The target is a uridine/cytidine kinase from Cytophagales.

Target sequence: MKKPYVVGITGGSASGKTYFLRSLLNHFSEDEICLISQDNYYRPLEEQPRDENNIANFDTPQSLDHDAFARDLQRLLQGETVHRMEYTFNNPNITPKELVFKPKPIIVVEGIFVFYYPDVASLLDLKIFIEAKEHIKLKRRIIRDKIERGYDLEDVLYRYERHVAPTYERYIAPFREDADIIVPNNKHINTALEMVQLFLKQKVKENA

Starting binder: QPSLIEVVLIILEIFEEEREKNGGKLTKEDRKELYKKFKKIFKAFAKNNGVDFEKLFKILWRILKKF

Every structure and outcome here comes from prediction, not measurement.

## Candidate 1

The changes are L4Y, I59V and I63A. In the binder's first helix, L4 touches target L153; in its third, I59 and I63 meet target L157 and E161, with I63 also reaching Y160. With these in place, the binder appears to fall far below the starting design in predicted affinity. No reliable pose emerges, perhaps because shrinking both isoleucines removes too much nonpolar surface.

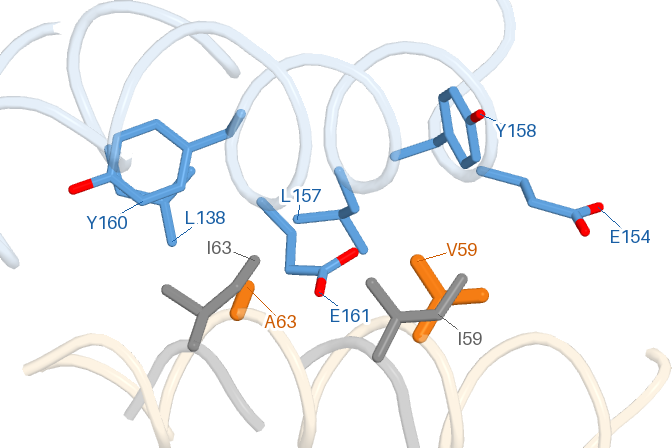
I59V and I63A near target L157, Y160 and E161, with old side chains gray, new ones orange and target residues blue. These views use one predicted model apiece and draw its polar contacts as dashes; a bond that most other predictions lack is treated as absent in the text.

## Candidate 2

This candidate carries E16D, E33A and K55P. E16 hydrogen-bonds to target H135 and forms a salt bridge with K133, K55 pairs with target E154, and E33 has no lasting partner. Predicted affinity is about level, so the running best stands. D16 keeps only H135 and P55 leaves E154, but a new contact between binder F15 and H135 may help compensate.

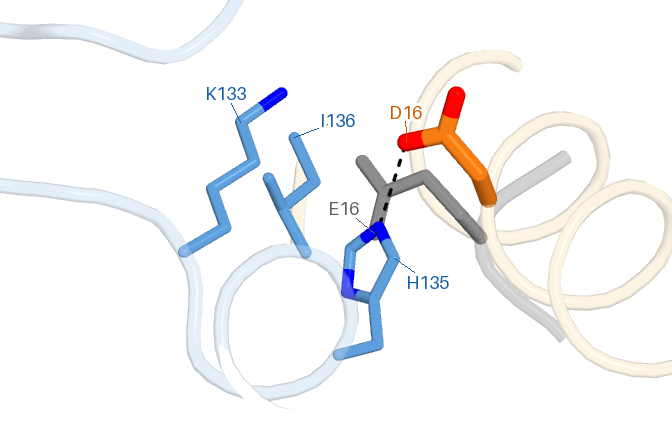
E16D beside target K133 and H135.

## Candidate 3

E16D returns with I5A and F67I. I5 rests against target K146, and the terminal F67 against E134, H135 and L138. The modelled affinity seems higher, and this becomes the running best. A5 only grazes the target, D16 keeps H135, and I67 gives up L138. Binder L9 gains target I142 and I143, and F15 gains H135, so smaller side chains may let the first helix settle better.

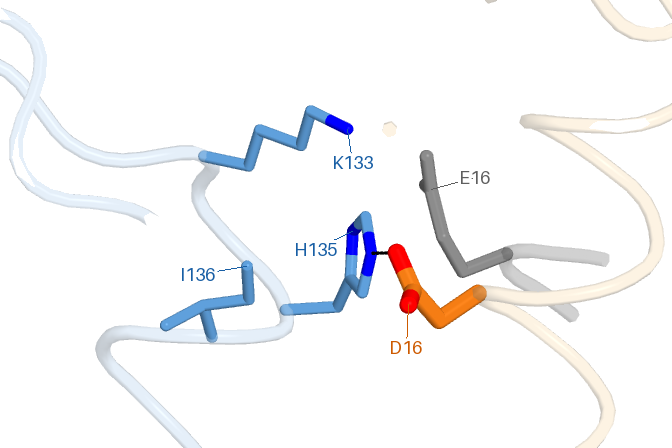
E16D with target K133 and H135.

## Candidate 4

Next come L12R, K55Y and I59V. L12 lies against target L138 and K139, K55 pairs with E154, and I59 touches L157. The resulting binder is predicted to underperform the running best badly. It has no dependable pose. Arginine plausibly suffers beside a leucine and a positive lysine, though the other changes may contribute.

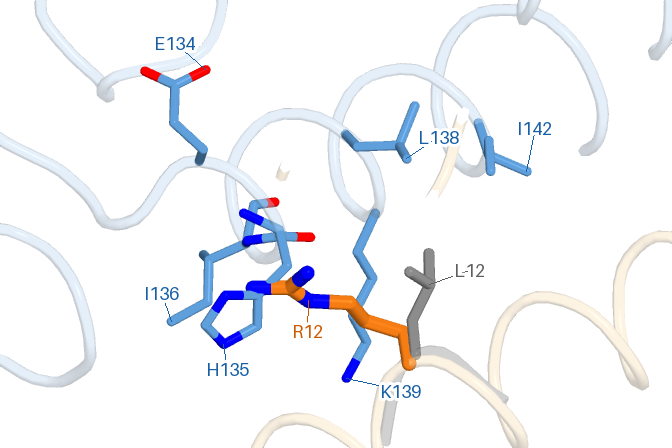
L12R laid onto the earlier design's pose, near target L138 and K139.

## Candidate 5

The changes are V8I and L56I. V8 brushes target I142 and L153, while L56 contacts L153, E154 and L157. The pair brings a predicted affinity gain and is carried forward. I8 now sits firmly against L153, whereas I56 retains only E154. The extra carbon at position 8 may fill a nonpolar gap, but neither change is tested alone.

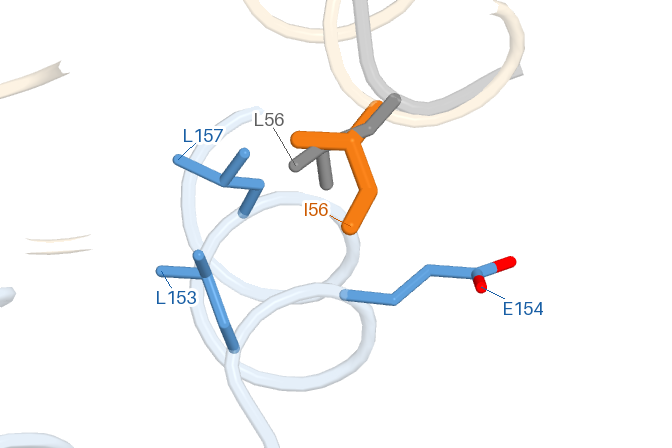
L56I near target L153, E154 and L157.

## Candidate 6

E13L and I67M alter a salt bridge to target K139 and a contact with E134 and H135, respectively. Computed affinity appears lower than that of the running best. M67 adds L138, but L13 has no stable partner and binder I56 loses E154. Losing the charge pair is a likely cost.

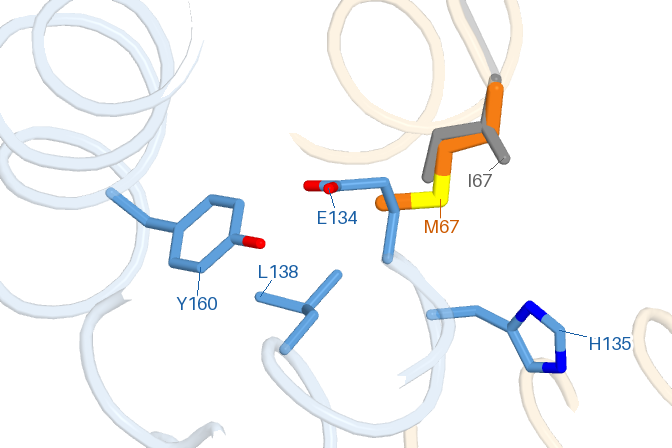
I67M near target E134, H135 and L138.

## Candidate 7

This candidate combines E13S, E20Y and I59L. The glutamates pair with target K139 and K133, and I59 touches L157. With these changes, the binder is expected to trail the running best. S13 hydrogen-bonds to K139, Y20 makes no lasting contact, and L59 adds E161 while I56 loses E154. Neutral side chains probably complement the lysines less well than carboxylates do.

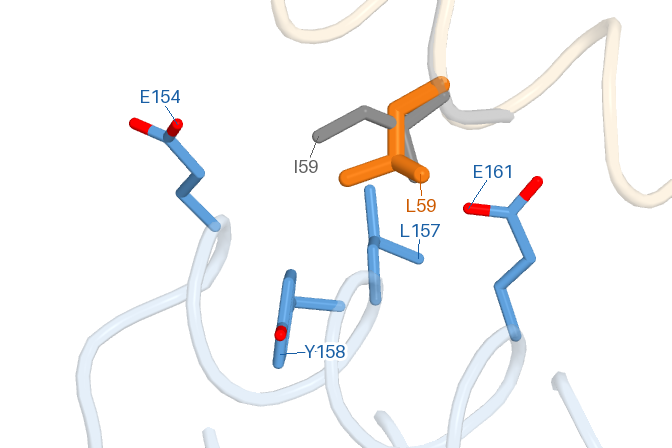
I59L near target L157 and E161.

## Candidate 8

The changes are L4F, F15H and D16E. L4 touches target L153, and F15 and D16 both meet H135, with D16 also bridging to K133 in the running best. The prediction is a loss of affinity. F4 and E16 keep their partners, while H15 disengages. This suggests that H135 prefers a nonpolar ring at position 15, although the bulk of F4 could also matter.

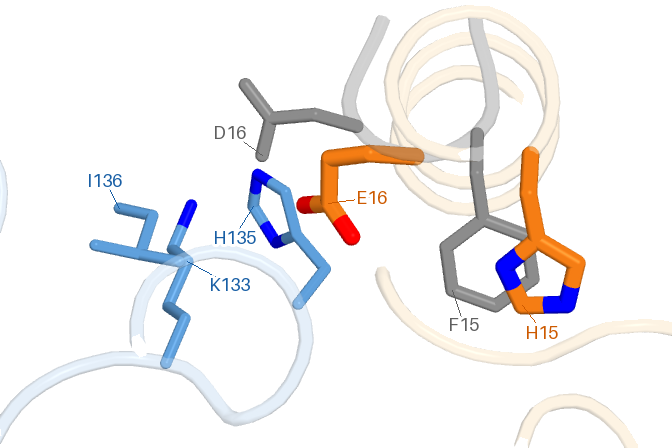
D16E and F15H beside target K133 and H135.

## Candidate 9

Here I8V joins L9F and I63V. I8 contacts target L153, L9 spans K139, I142 and I143, and I63 meets Y160 and E161. Modelled affinity is far below that of the running best. V63 keeps its partners and F9 adds I147, but V8 loosens, and binder E13 and F15 lose K139 and H135. The larger ring may displace the first helix.

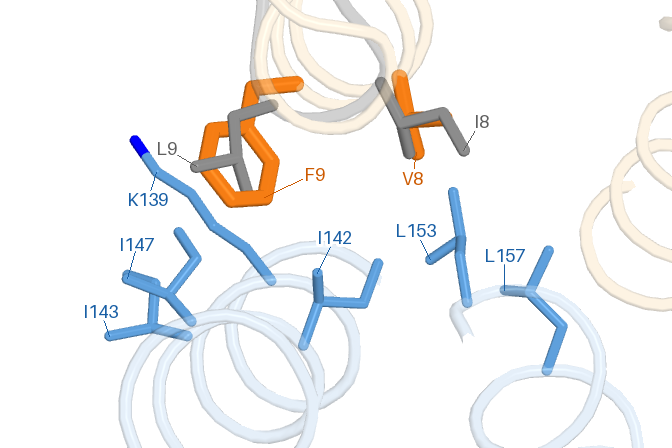
L9F and I8V near target K139, I142, I143, I147 and L153.

## Candidate 10

I8L, L12T and F15V all lie in the first helix, where the old residues touch target L153, the L138–K139 pair and H135, respectively. This binder is predicted to do much worse than the running best. L8 switches to I142, T12 trades L138 for H135, V15 stays on H135, and the E13 salt bridge disappears. Small, polar threonine probably covers L138 poorly.

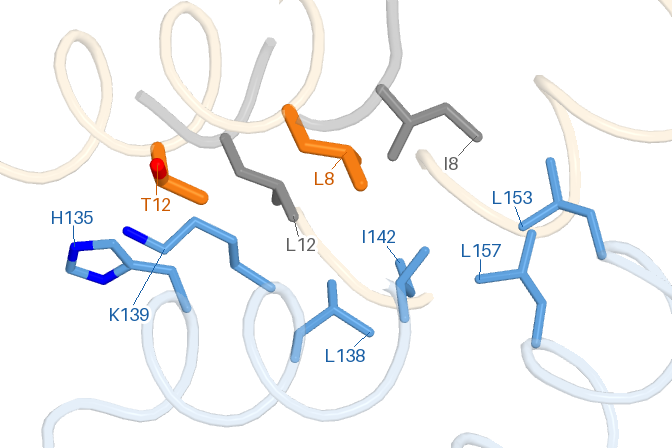
L12T and I8L near target H135, L138, K139, I142 and L153.

## Candidate 11

The changes are I8V, L64F and I67Y. I8 touches target L153, L64 skims H135, and I67 contacts E134 and H135. A large affinity loss is predicted. V8 again makes only glancing contact, and neither F64 nor Y67 holds H135. Both the nonpolar patch and the histidine seem less well covered.

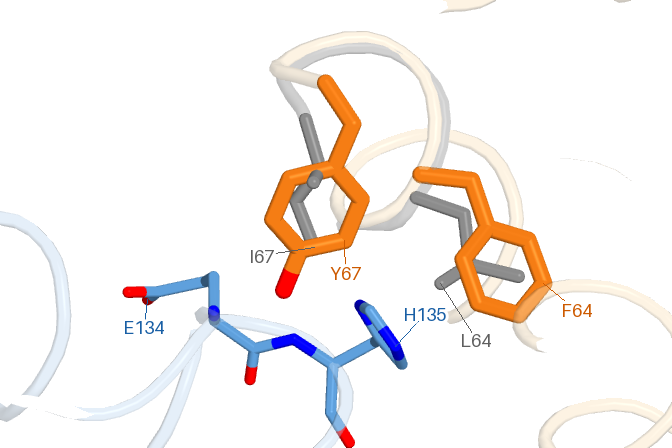
I67Y and L64F near target E134 and H135.

## Candidate 12

I8E replaces a residue resting on target L153, and R19K replaces one that grazes H135. The variant's computed affinity is much lower than that of the running best. E8 still reaches L153, and K19 behaves like the arginine. The likely penalty is placing a carboxylate among nonpolar side chains, which cannot replace the water it sheds.

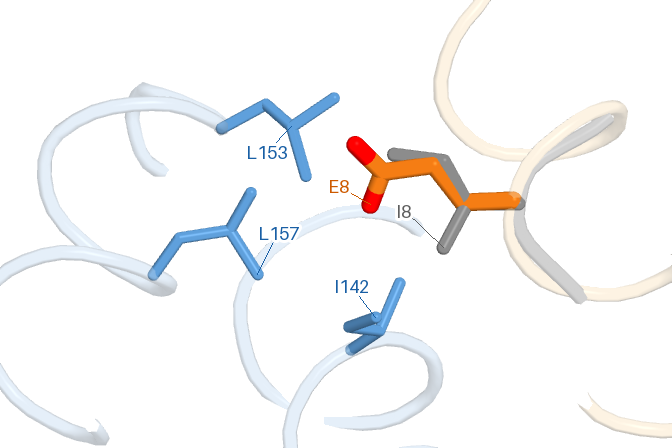
I8E among target I142, L153 and L157.

## Candidate 13

This candidate carries S3T, I10K and R19W. S3 and I10 have no lasting target partner, and R19 lightly touches H135. With these in place, the binder is predicted to outbind the running best, and replaces it. T3 and K10 stay uninvolved, while W19 lies against H135. Its broad ring is the likeliest source of the gain, though indirect effects of the other changes remain possible.

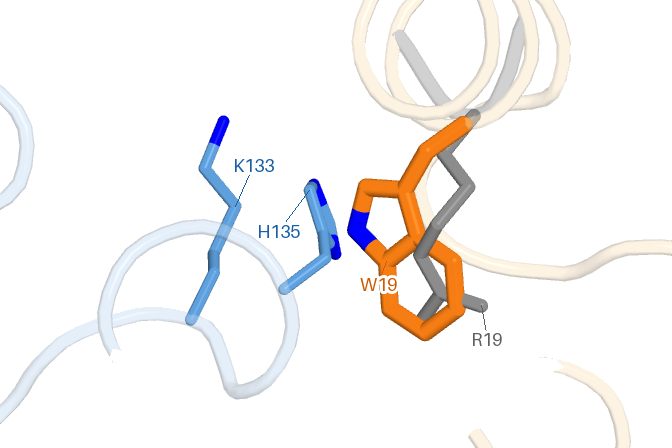
R19W beside target K133 and H135.

## Candidate 14

The changes are L12H, E13N and L60E. L12 contacts target L138 and K139, E13 pairs with K139, and L60 brushes L138. Predicted affinity drops sharply. H12 keeps its partners and hydrogen-bonds to the H135 backbone, N13 scarcely reaches K139, and E60 meets L157. The new bond apparently cannot offset a lost salt bridge and polar groups set against leucines.

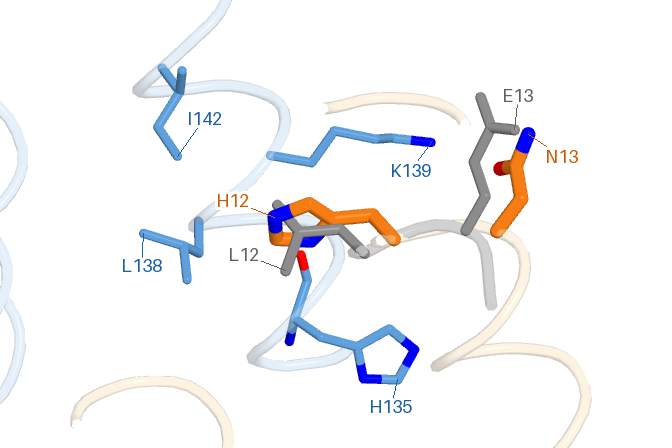
L12H and E13N near target H135, L138 and K139.

## Candidate 15

I8F, E13D and I59V alter the residues touching target L153, K139 and the L157–E161 pair, respectively. The modelled affinity seems about the same, and the running best stays. F8 adds L157, D13 preserves the salt bridge, and V59 loses E161. Binder I56 and I63 also gain L157, while K55 lies less closely against E154. The gains and losses may cancel.

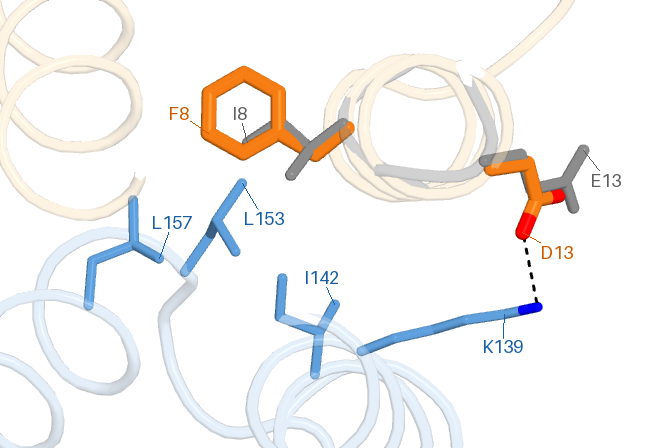
I8F and E13D near target K139, L153 and L157.

## Candidate 16

E13D and I59V now appear without I8F, again changing the partners of target K139 and of L157 and E161. This binder is predicted roughly to match the running best, which is retained. D13 keeps the salt bridge and V59 keeps only L157. Comparison with candidate 15 suggests that phenylalanine at position 8 is tolerated without clear benefit.

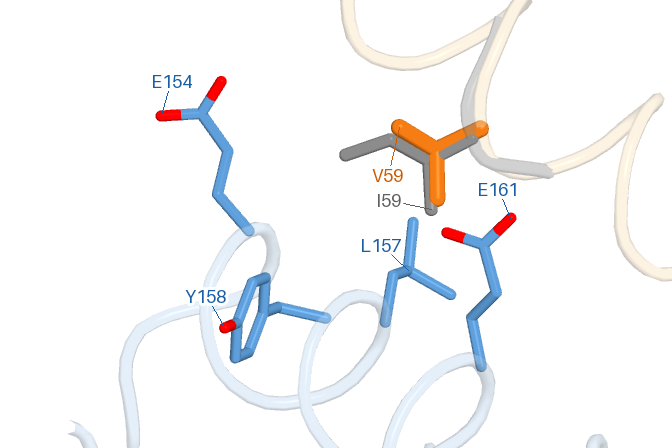
I59V near target L157 and E161.

## What the predictions favor

The best design is candidate 13, carrying S3T, I5A, V8I, I10K, E16D, R19W, L56I and F67I. Its modelled interface is confident, and its predicted affinity is far above that of the start.

Final binder: QPTLAEVILKILEIFDEEWEKNGGKLTKEDRKELYKKFKKIFKAFAKNNGVDFEKIFKILWRILKKI

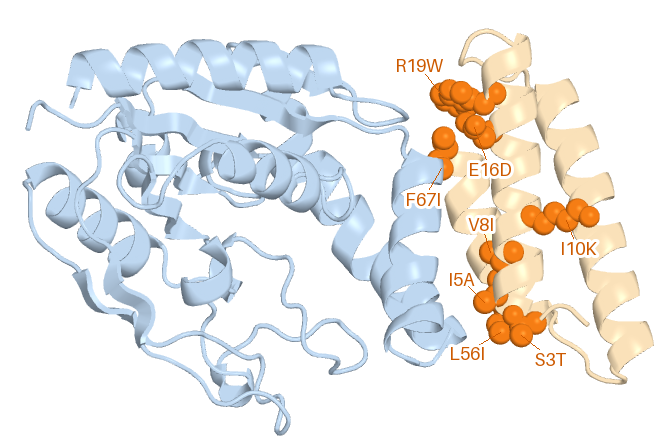
The final complex, with the target pale blue, the binder pale orange and side chains that differ from the start as orange spheres.

The predictions favor a nonpolar face on the binder's first helix: leucine at 4 and isoleucine or phenylalanine at 8 against target L153, leucine at 9 against I142 and I143, and leucine at 12 against L138 and K139. Target H135 is best served by aromatic F15 and W19, a hydrogen bond from D16, and I67. Acidic residues at 13, 16 and 20 complement target K139 and K133.

In the third helix, I56, I59 and I63 cover target E154, L157, Y160 and E161, with valine tolerated at 59. K55 and R62 pair with E154 and E161, although the K55 bridge seems dispensable.

Because the changes come in groups, individual effects remain inferences. The predictions argue against valine or glutamate at 8, polar or charged residues at 12, loss of the negative charge at 13, and smaller side chains at 15 or 63.